Engineer: Which surface of the target does this minibinder cover?

Analyst: A helix and the neighboring exposed strand of a bacterial dTTP/UTP pyrophosphatase, where hydrophobic side chains lie among charged ones.

Engineer: The target sequence is: MKRKSIPIILASSSPRREKLLQQLNLKFRVEKVEVDESRLKGERPIQMVKRLAMMKLVKAISHSVEGVIITADTIVVLNNEVLGKPSTKKDAFKTLKKLSGKRHFVYTGFAVYNTFTNKLVNSYEKTSVYFRKMSNAEIQDYINTGSPMDKAGAYGIQDDFGAVFIQKICGCYYNVVGLPLTKVYRAIQEVSI

The 63-residue starting binder is: QTSENVKRHYLDPVEYIRRGAARRAAAAGDDEAEEALDAMDTIVEFDPNSNSYTVTRRPQALQ

Co-folded model of the target and the binder:
Amino acid sequence: MKRKSIPIILASSSPRREKLLQQLNLKFRVEKVEVDESRLKGERPIQMVKRLAMMKLVKAISHSVEGVIITADTIVVLNNEVLGKPSTKKDAFKTLKKLSGKRHFVYTGFAVYNTFTNKLVNSYEKTSVYFRKMSNAEIQDYINTGSPMDKAGAYGIQDDFGAVFIQKICGCYYNVVGLPLTKVYRAIQEVSI
Amino acid sequence: QTSENVKRHYLDPVEYIRRGAARRAAAAGDDEAEEALDAMDTIVEFDPNSNSYTVTRRPQALQ
């Protein structure tokens, strides 16, 4: 495969991943894909995110997408419990109460596949996130903004008030946003040679 | 150099992808050995020596 510009496709419905990938100064387009994101019985977090990234890749290939395809799946995990997007504000409150004063993990699984070389990298990133204790009033005020409702774990970190609950992170910041840029960039390079 | 698992050869990388998803859908929770393998990166690439696609597991902490 030569260095001619190969199309790069972000196969994701996440605006946050799109914005993150723009930081790489690469031309790409978005192909929205959706899969059943349900956790399998007994599935460990790393297994789950890597599988879901691969399922999204299968979906993108079925759309006859050609080029370097990037897929990802991000979960928030506390004590082996996956904390998804809240269905209601009451669920968001319960989720944030669980996270209060505790360390949790953010996992993102990803796949990078070049349809011309048939090279694939399926990998993941894990980041520790430490919440300070939050009062019930703080949690309720945050939920009333509506911002938690479209986010795994009911919080955000980038351009989001949830940032004030996070004492520190250990690991990749971009992974907490939704796409581990260092590992993804290196994977893009690897599948292109 | 040698933390790599046994290479497996496939003719169709898309079929490898589908087979992995089906296996996980059928599997129950497993032992520590399977967890350690899942923590590795999975690489698929063409091997001209065998004229087939190989699947390799690679530790993340190379650099």
């Amino acid at each position: 495969m030569k260095r001619k510009s190969i199309p790069i496709i972000l196969a994701s419905s996440s605006p946050r991943r799109e914005k993150l990938l723009q930081q790489l100064n690469l031309k790409f387009r978005v192909e929205k894909v959706e899969v059943d994101e349900s956790r399998l019985k007994g599935e460990r977090p790393i297994q789950m995110v890597k599988r879901l990234a691969m399922m999204k890749l299968v979906k993108a290939i079925s759309h006859s997408v050609e080029g370097v395809i990037i897929t990802a799946d991000t979960i928030v995990v506390l004590n082996n419990e996956v904390l998804g997007k809240p269905s209601t504000k009451k669920d968001a409150f319960k989720t944030l109460k669980k996270l209060s004063g505790k360390r949790h993990f953010v996992y993102t699984g990803f796949a990078v596949y070049n349809t011309f070389t048939n090279k694939l990298v399926n990998s993941y990133e894990k980041t520790s996130v430490y919440f300070r204790k939050m009062s019930n009033a703080e949690i309720q005020d945050y939920i009333n903004t509506g911002s938690p409702m479209d986010k795994a774990g009911a919080y955000g970190i980038q351009d989001d008030f949830g940032a004030v609950f996070i004492q520190k992170i250990c690991g990749c910041y971009y992974n907490v946003v939704g796409l581990p840029l260092t590992k993804v960039y290196r994977a893009i390079q690897e599948v292109s040679i | 150099q040698t933390s790599e698992n046994v290479k497996r050869h496939y003719l169709d990388p898309v079929e490898y992808i589908r087979r992995g998803a089906a296996r996980r859908a059928a599997a129950a929770g497993d032992d520590e050995a399977e967890e350690a393998l899942d923590a590795m990166d999975t690489i698929v690439e063409f091997d001209p020596n065998s004229n087939s696609y190989t699947v390799t597991r690679r530790p993340q902490a190379l650099q």

Analyst: The structures and binding outcomes here are all predictions, with no measured affinities behind them.

Engineer: Each step makes substitutions in the binder and is compared with the current lead, initially the starting design. What about phenylalanine in place of His9?

Analyst: It comes out behind in the prediction. His9, in the first helix, has no steady target contact, and the variant cannot be placed confidently, so contacts don't explain the loss.

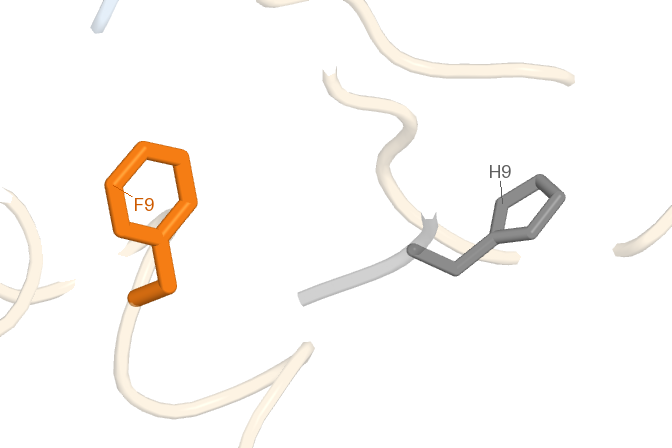
Phenylalanine in place of binder His9, with the old side chain gray and the new orange; target residues, blue in close-ups, are too distant to appear. Each close-up shows one of several predicted models, with close polar atoms joined by dashes; the text goes by what most predictions agree on, which may be fewer bonds.

Engineer: And arginine in place of Gln60?

Analyst: That is predicted to be harmful. This loop glutamine hydrogen-bonds to target Ser123 and the backbone of target Tyr124, and rests against that tyrosine. The variant has no reliable pose, perhaps because the longer arginine cannot reproduce that geometry.

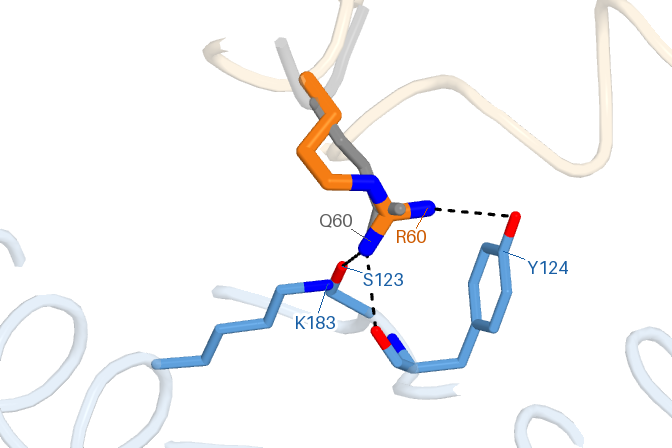
Arginine in place of binder Gln60, with target Ser123, Tyr124 and Lys183.

Engineer: Lysine in place of Glu45?

Analyst: The variant is predicted to bind more weakly. Glu45, on the first strand, lies against target Lys119. The new placement is uncertain, but repulsion between the lysines is a plausible cause.

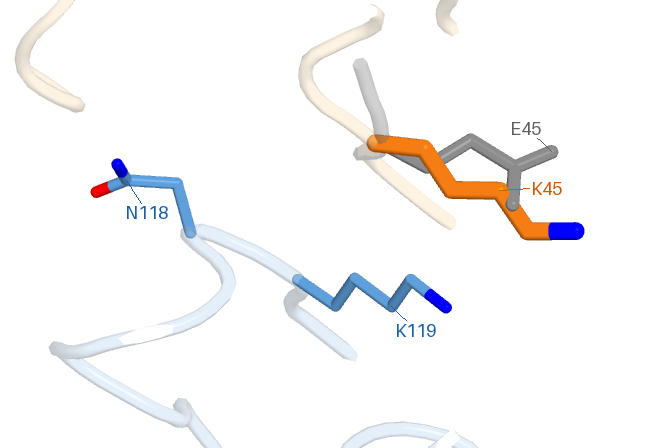
Lysine in place of binder Glu45, with target Asn118 and Lys119.

Engineer: What does tyrosine in place of Pro13 do?

Analyst: It comes out far ahead in the prediction and becomes the current lead. The proline touches target Asn118, whereas the tyrosine, in a shifted pose, lies against target Lys50 and Arg51. An aromatic ring suits those long, positive side chains, and removing proline may also steady the first helix. Binder Thr2 now hydrogen-bonds to target Asn118, and binder Val6 meets target Leu57. In exchange, binder Ile17 leaves target Met54, and binder Asp38 loses its backbone hydrogen bond to target Lys50.

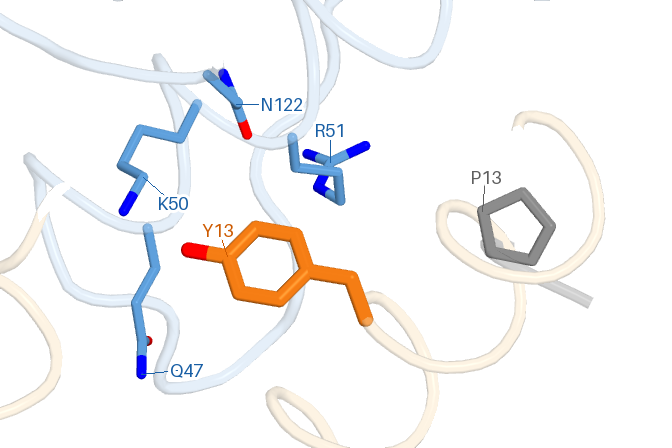
Tyrosine in place of binder Pro13, with target Gln47, Lys50, Arg51 and Asn122.

Engineer: How about glutamate in place of Lys7, phenylalanine in place of Tyr13 and threonine in place of Glu45?

Analyst: Together they are predicted to be strongly deleterious. In the current lead, Lys7 touches target Val58, Tyr13 meets target Lys50 and Arg51, and Glu45 meets target Lys119. No dependable complex emerges for the variant, and the blame cannot be assigned to one substitution.

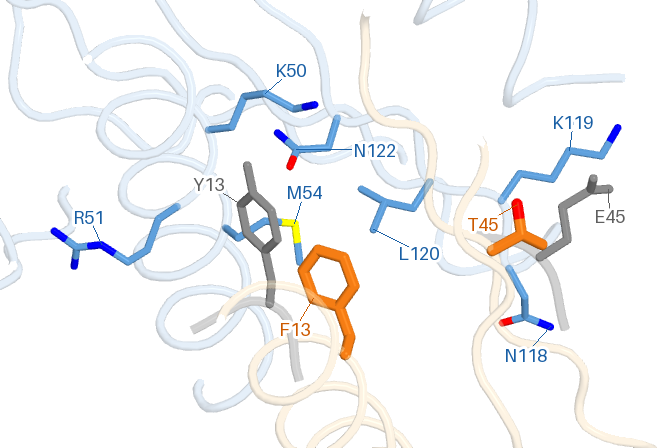
Phenylalanine in place of binder Tyr13 and threonine in place of Glu45, with target residues including Lys50, Arg51 and Lys119.

Engineer: Valine in place of Ile43?

Analyst: Weaker binding is predicted. Ile43, on the first strand, sits against target Val121, while valine only grazes target Leu120, Val121 and Glu190. The shorter side chain probably fits less snugly, and regaining the backbone bond from binder Asp38 to target Lys50 does not compensate.

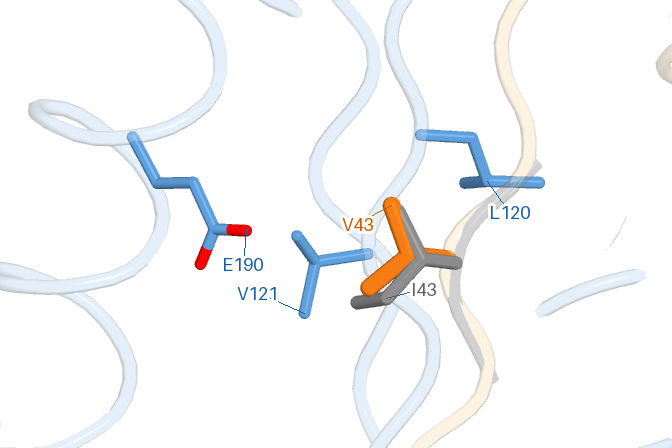
Valine in place of binder Ile43, with target Leu120, Val121 and Glu190.

Engineer: And tyrosine in place of Arg24?

Analyst: It falls far behind in the prediction. From the first helix, Arg24 hydrogen-bonds to the backbone of target Gly42 and leans on target Arg44 despite their like charges. Tyrosine leaves the pose uncertain, suggesting that arginine's reach and hydrogen bonding outweigh that repulsion.

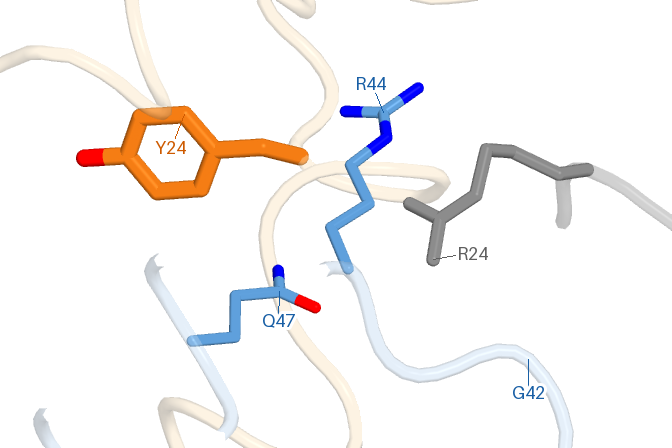
Tyrosine in place of binder Arg24, with target Gly42, Arg44 and Gln47.

Engineer: What about phenylalanine in place of Tyr13 alone?

Analyst: That is predicted to be neutral, and the current lead keeps tyrosine. Either ring rests against target Lys50 and Arg51, so the hydroxyl seems dispensable. The earlier triple's loss therefore probably involves binder position 7, position 45 or both.

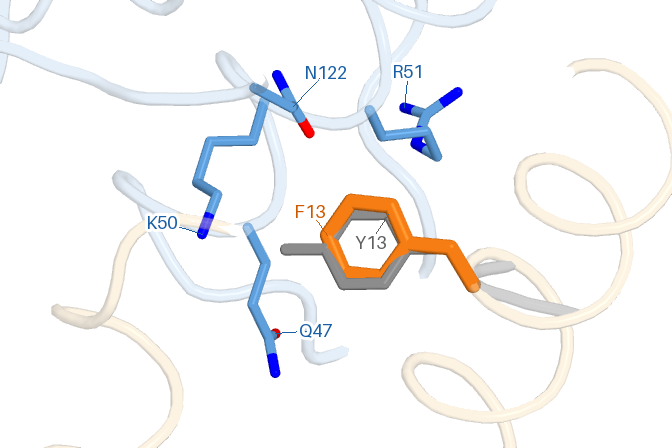
Phenylalanine in place of binder Tyr13, with target Gln47, Lys50, Arg51 and Asn122.

Engineer: Valine in place of Lys7, asparagine in place of Ala21 and leucine in place of Ile43?

Analyst: This variant is predicted to bind much more weakly. Valine keeps the contact with target Val58. However, Ala21 in the first helix fits against target Gly42, which asparagine only brushes, and leucine loosens the contact with target Val121. Binder Asp31 loses its salt bridge to target Arg44 and binder Glu45 leaves target Lys119, though the backbone bond to target Lys50 returns. Poorer shape matching is plausible, but no single cause is isolated.

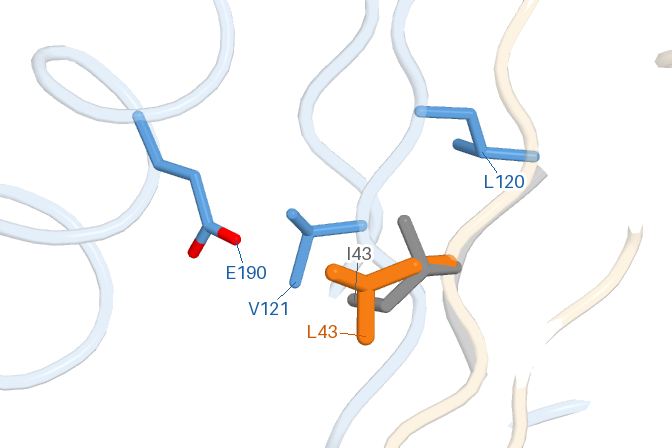
Leucine in place of binder Ile43, with target Leu120, Val121 and Glu190.

Engineer: How does alanine in place of Glu34 fare?

Analyst: It is predicted to be very harmful. Glu34, in the second helix, forms a salt bridge with target Arg44. Alanine cannot supply that charge, and no convincing pose remains, so the pairing appears important.

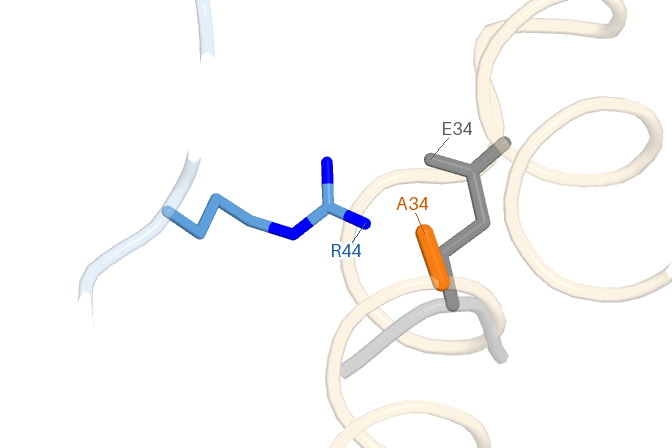
Alanine in place of binder Glu34, with target Arg44.

Engineer: Lysine in place of Tyr10, histidine in place of Asp41 and phenylalanine in place of Val44?

Analyst: The prediction puts that step far behind. Tyr10, in the first helix, covers target Met54, Met55 and Val58. On the binder's first strand, Asp41 hydrogen-bonds to target Ser123, and Val44 pairs backbone to backbone with target Leu120. The variant's placement is unresolved. A charge on the hydrophobic patch or crowding along the strand could each contribute.

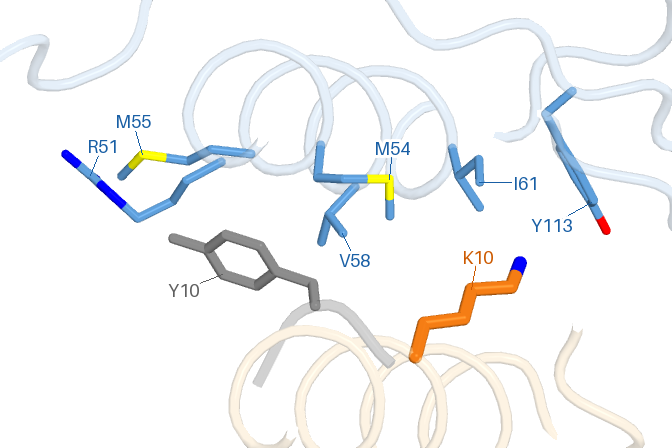
Lysine in place of binder Tyr10, with target residues including Met54, Met55 and Val58.

Engineer: What of aspartate in place of Ala21, tryptophan in place of Asp31 and glutamate in place of Asp38?

Analyst: The combination is predicted to be deleterious. Position 21 now only skims target Lys41 and Gly42. In the second helix, tryptophan trades a salt bridge with target Arg44 for a glancing touch. Glutamate keeps Asp38's bridge to that arginine, but loses the contact with target Ile46 and the hydrogen bond to target Gln47. Binder Ile17 gains target Leu40, while binder Arg24 stops leaning on target Arg44. Any of these losses could matter.

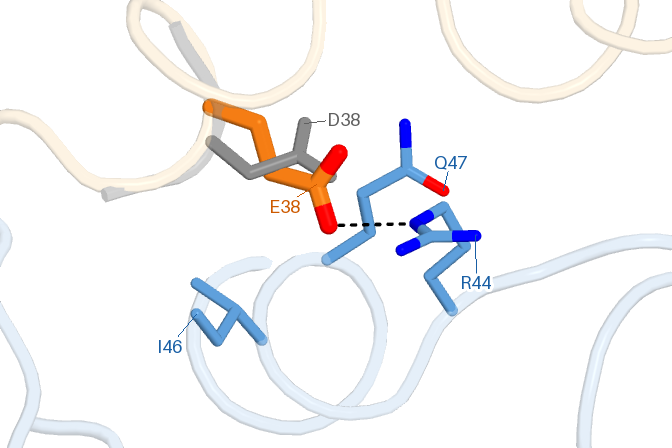
Glutamate in place of binder Asp38, with target Arg44, Ile46 and Gln47.

Engineer: And tyrosine in place of Asp38?

Analyst: Much weaker binding is predicted. The ring still touches target Arg44, Ile46 and Gln47, but without aspartate's salt bridge and hydrogen bond, which packing apparently cannot replace. Farther away, binder Phe46 gains target Tyr113 and Leu120, while binder Thr2 loses its hydrogen bond to target Asn118 and binder Glu45 leaves target Lys119.

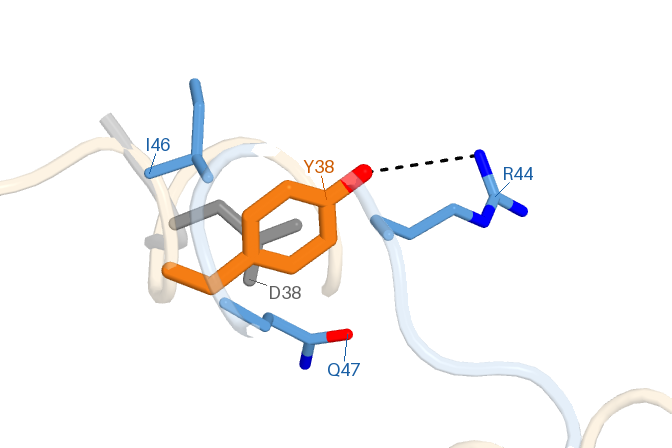
Tyrosine in place of binder Asp38, with target Arg44, Ile46 and Gln47.

Engineer: Asparagine in place of Arg24?

Analyst: It is predicted to be strongly deleterious. Asparagine loses the hydrogen bond to target Gly42 and scarcely reaches target Arg44. Binder Asp31's salt bridge and binder Lys7's contact with target Val58 also disappear, and binder Thr2 switches its hydrogen bonding from target Asn118 to Tyr113. Together with the tyrosine result, this suggests a need for a long, flexible hydrogen-bond donor.

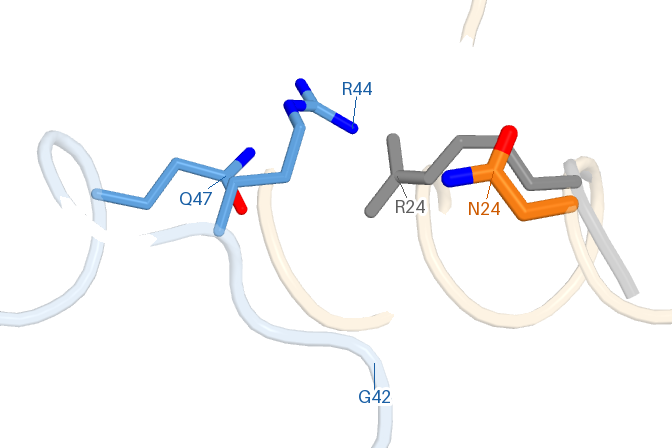
Asparagine in place of binder Arg24, with target Gly42, Arg44 and Gln47.

Engineer: Phenylalanine in place of His9, glutamate in place of Asp12 and aspartate in place of Ala28?

Analyst: This set is predicted to be beneficial, and all three enter the current lead. His9 touches target Met54 in the shifted pose, and phenylalanine reaches both that residue and target Leu120. Positions 12, in the first helix, and 28, in a loop, have no steady target contact before or after. Binder Glu35 gains a salt bridge to target Arg44, binder Phe46 meets target Tyr113, and the backbone bond to target Lys50 returns, though binder Thr2 loses its hydrogen bond to target Asn118.

Phenylalanine alone comes out behind in the starting design, so the shifted pose may give it a better hydrophobic seat. With its companions present, though, it cannot take the credit.

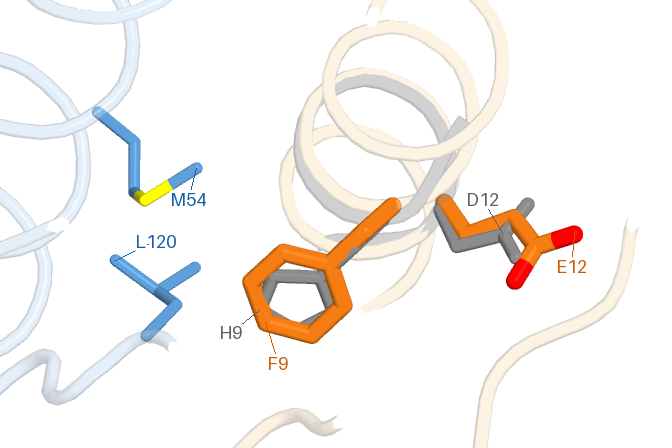
Phenylalanine in place of binder His9 and glutamate in place of Asp12, with target Met54 and Leu120.

Engineer: Tryptophan in place of Phe9, glycine in place of Ala21 and glycine in place of Asp41?

Analyst: They come out far behind in the prediction, with no trustworthy pose. Tryptophan may be too large beside target Met54 and Leu120. The glycines remove side chains that meet target Gly42 and Ser123, and may loosen the binder's helix and strand. These effects cannot be separated.

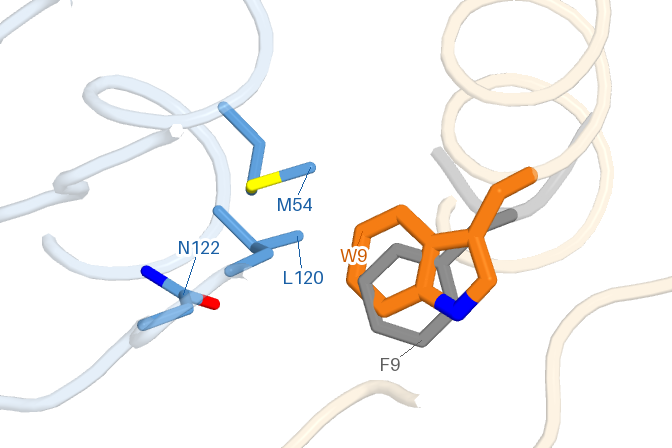
Tryptophan in place of binder Phe9, with target Met54, Leu120 and Asn122.

Engineer: What about glycine in place of Ala27?

Analyst: The variant is predicted to bind more tightly and becomes the current lead. Neither residue steadily touches the target, so contacts don't explain the gain. Glycine might ease the turn between the binder's helices.

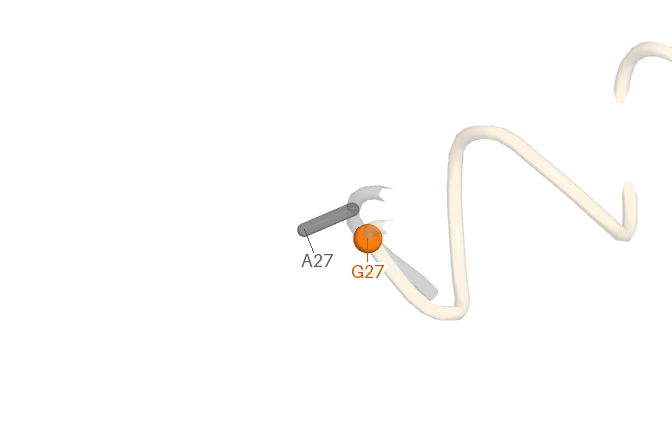
Glycine in place of binder Ala27, with no target residue near enough to be drawn.

Engineer: Which design is best overall?

Analyst: That one, far ahead of the start in the prediction and with a confidently modelled interface. It carries phenylalanine in place of His9, glutamate in place of Asp12, tyrosine in place of Pro13, glycine in place of Ala27 and aspartate in place of Ala28.

Its sequence is: QTSENVKRFYLEYVEYIRRGAARRAAGDGDDEAEEALDAMDTIVEFDPNSNSYTVTRRPQALQ

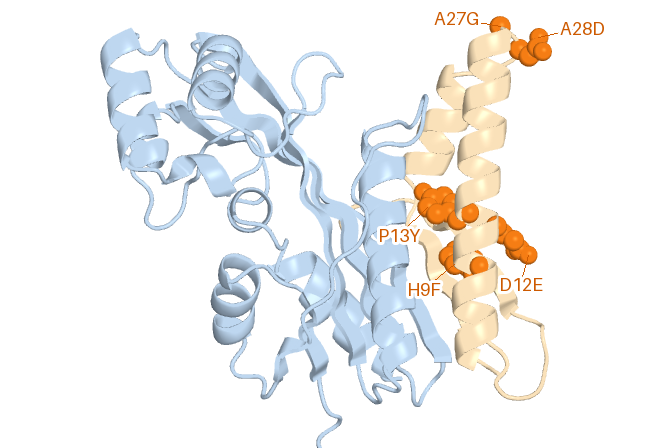
The whole final complex, with the target pale blue, the binder pale orange and side chains that differ from the start as orange spheres.

Engineer: So what does this target want from a binder?

Analyst: On the binder's first helix, the predictions favor tyrosine or phenylalanine at position 13 against target Lys50 and Arg51, and arginine at 24 reaching the backbone of target Gly42. The best design also sets binder Phe9 and Tyr10 on the hydrophobic patch around target Met54, although neither benefit is isolated.

On the second helix, they favor acidic side chains around target Arg44, most clearly binder Glu34 and Asp38. Along the target's strand they favor backbone pairing through binder positions 42, 44 and 46, isoleucine at 43, and glutamine at 60 bonding to target Ser123 and Tyr124.

They argue against removing those acids, putting tyrosine or asparagine at 24, shortening binder Ile43, or adding positive charge at 45 or 60. Replacing binder Ala21 also looks risky, though that evidence comes only from combined substitutions.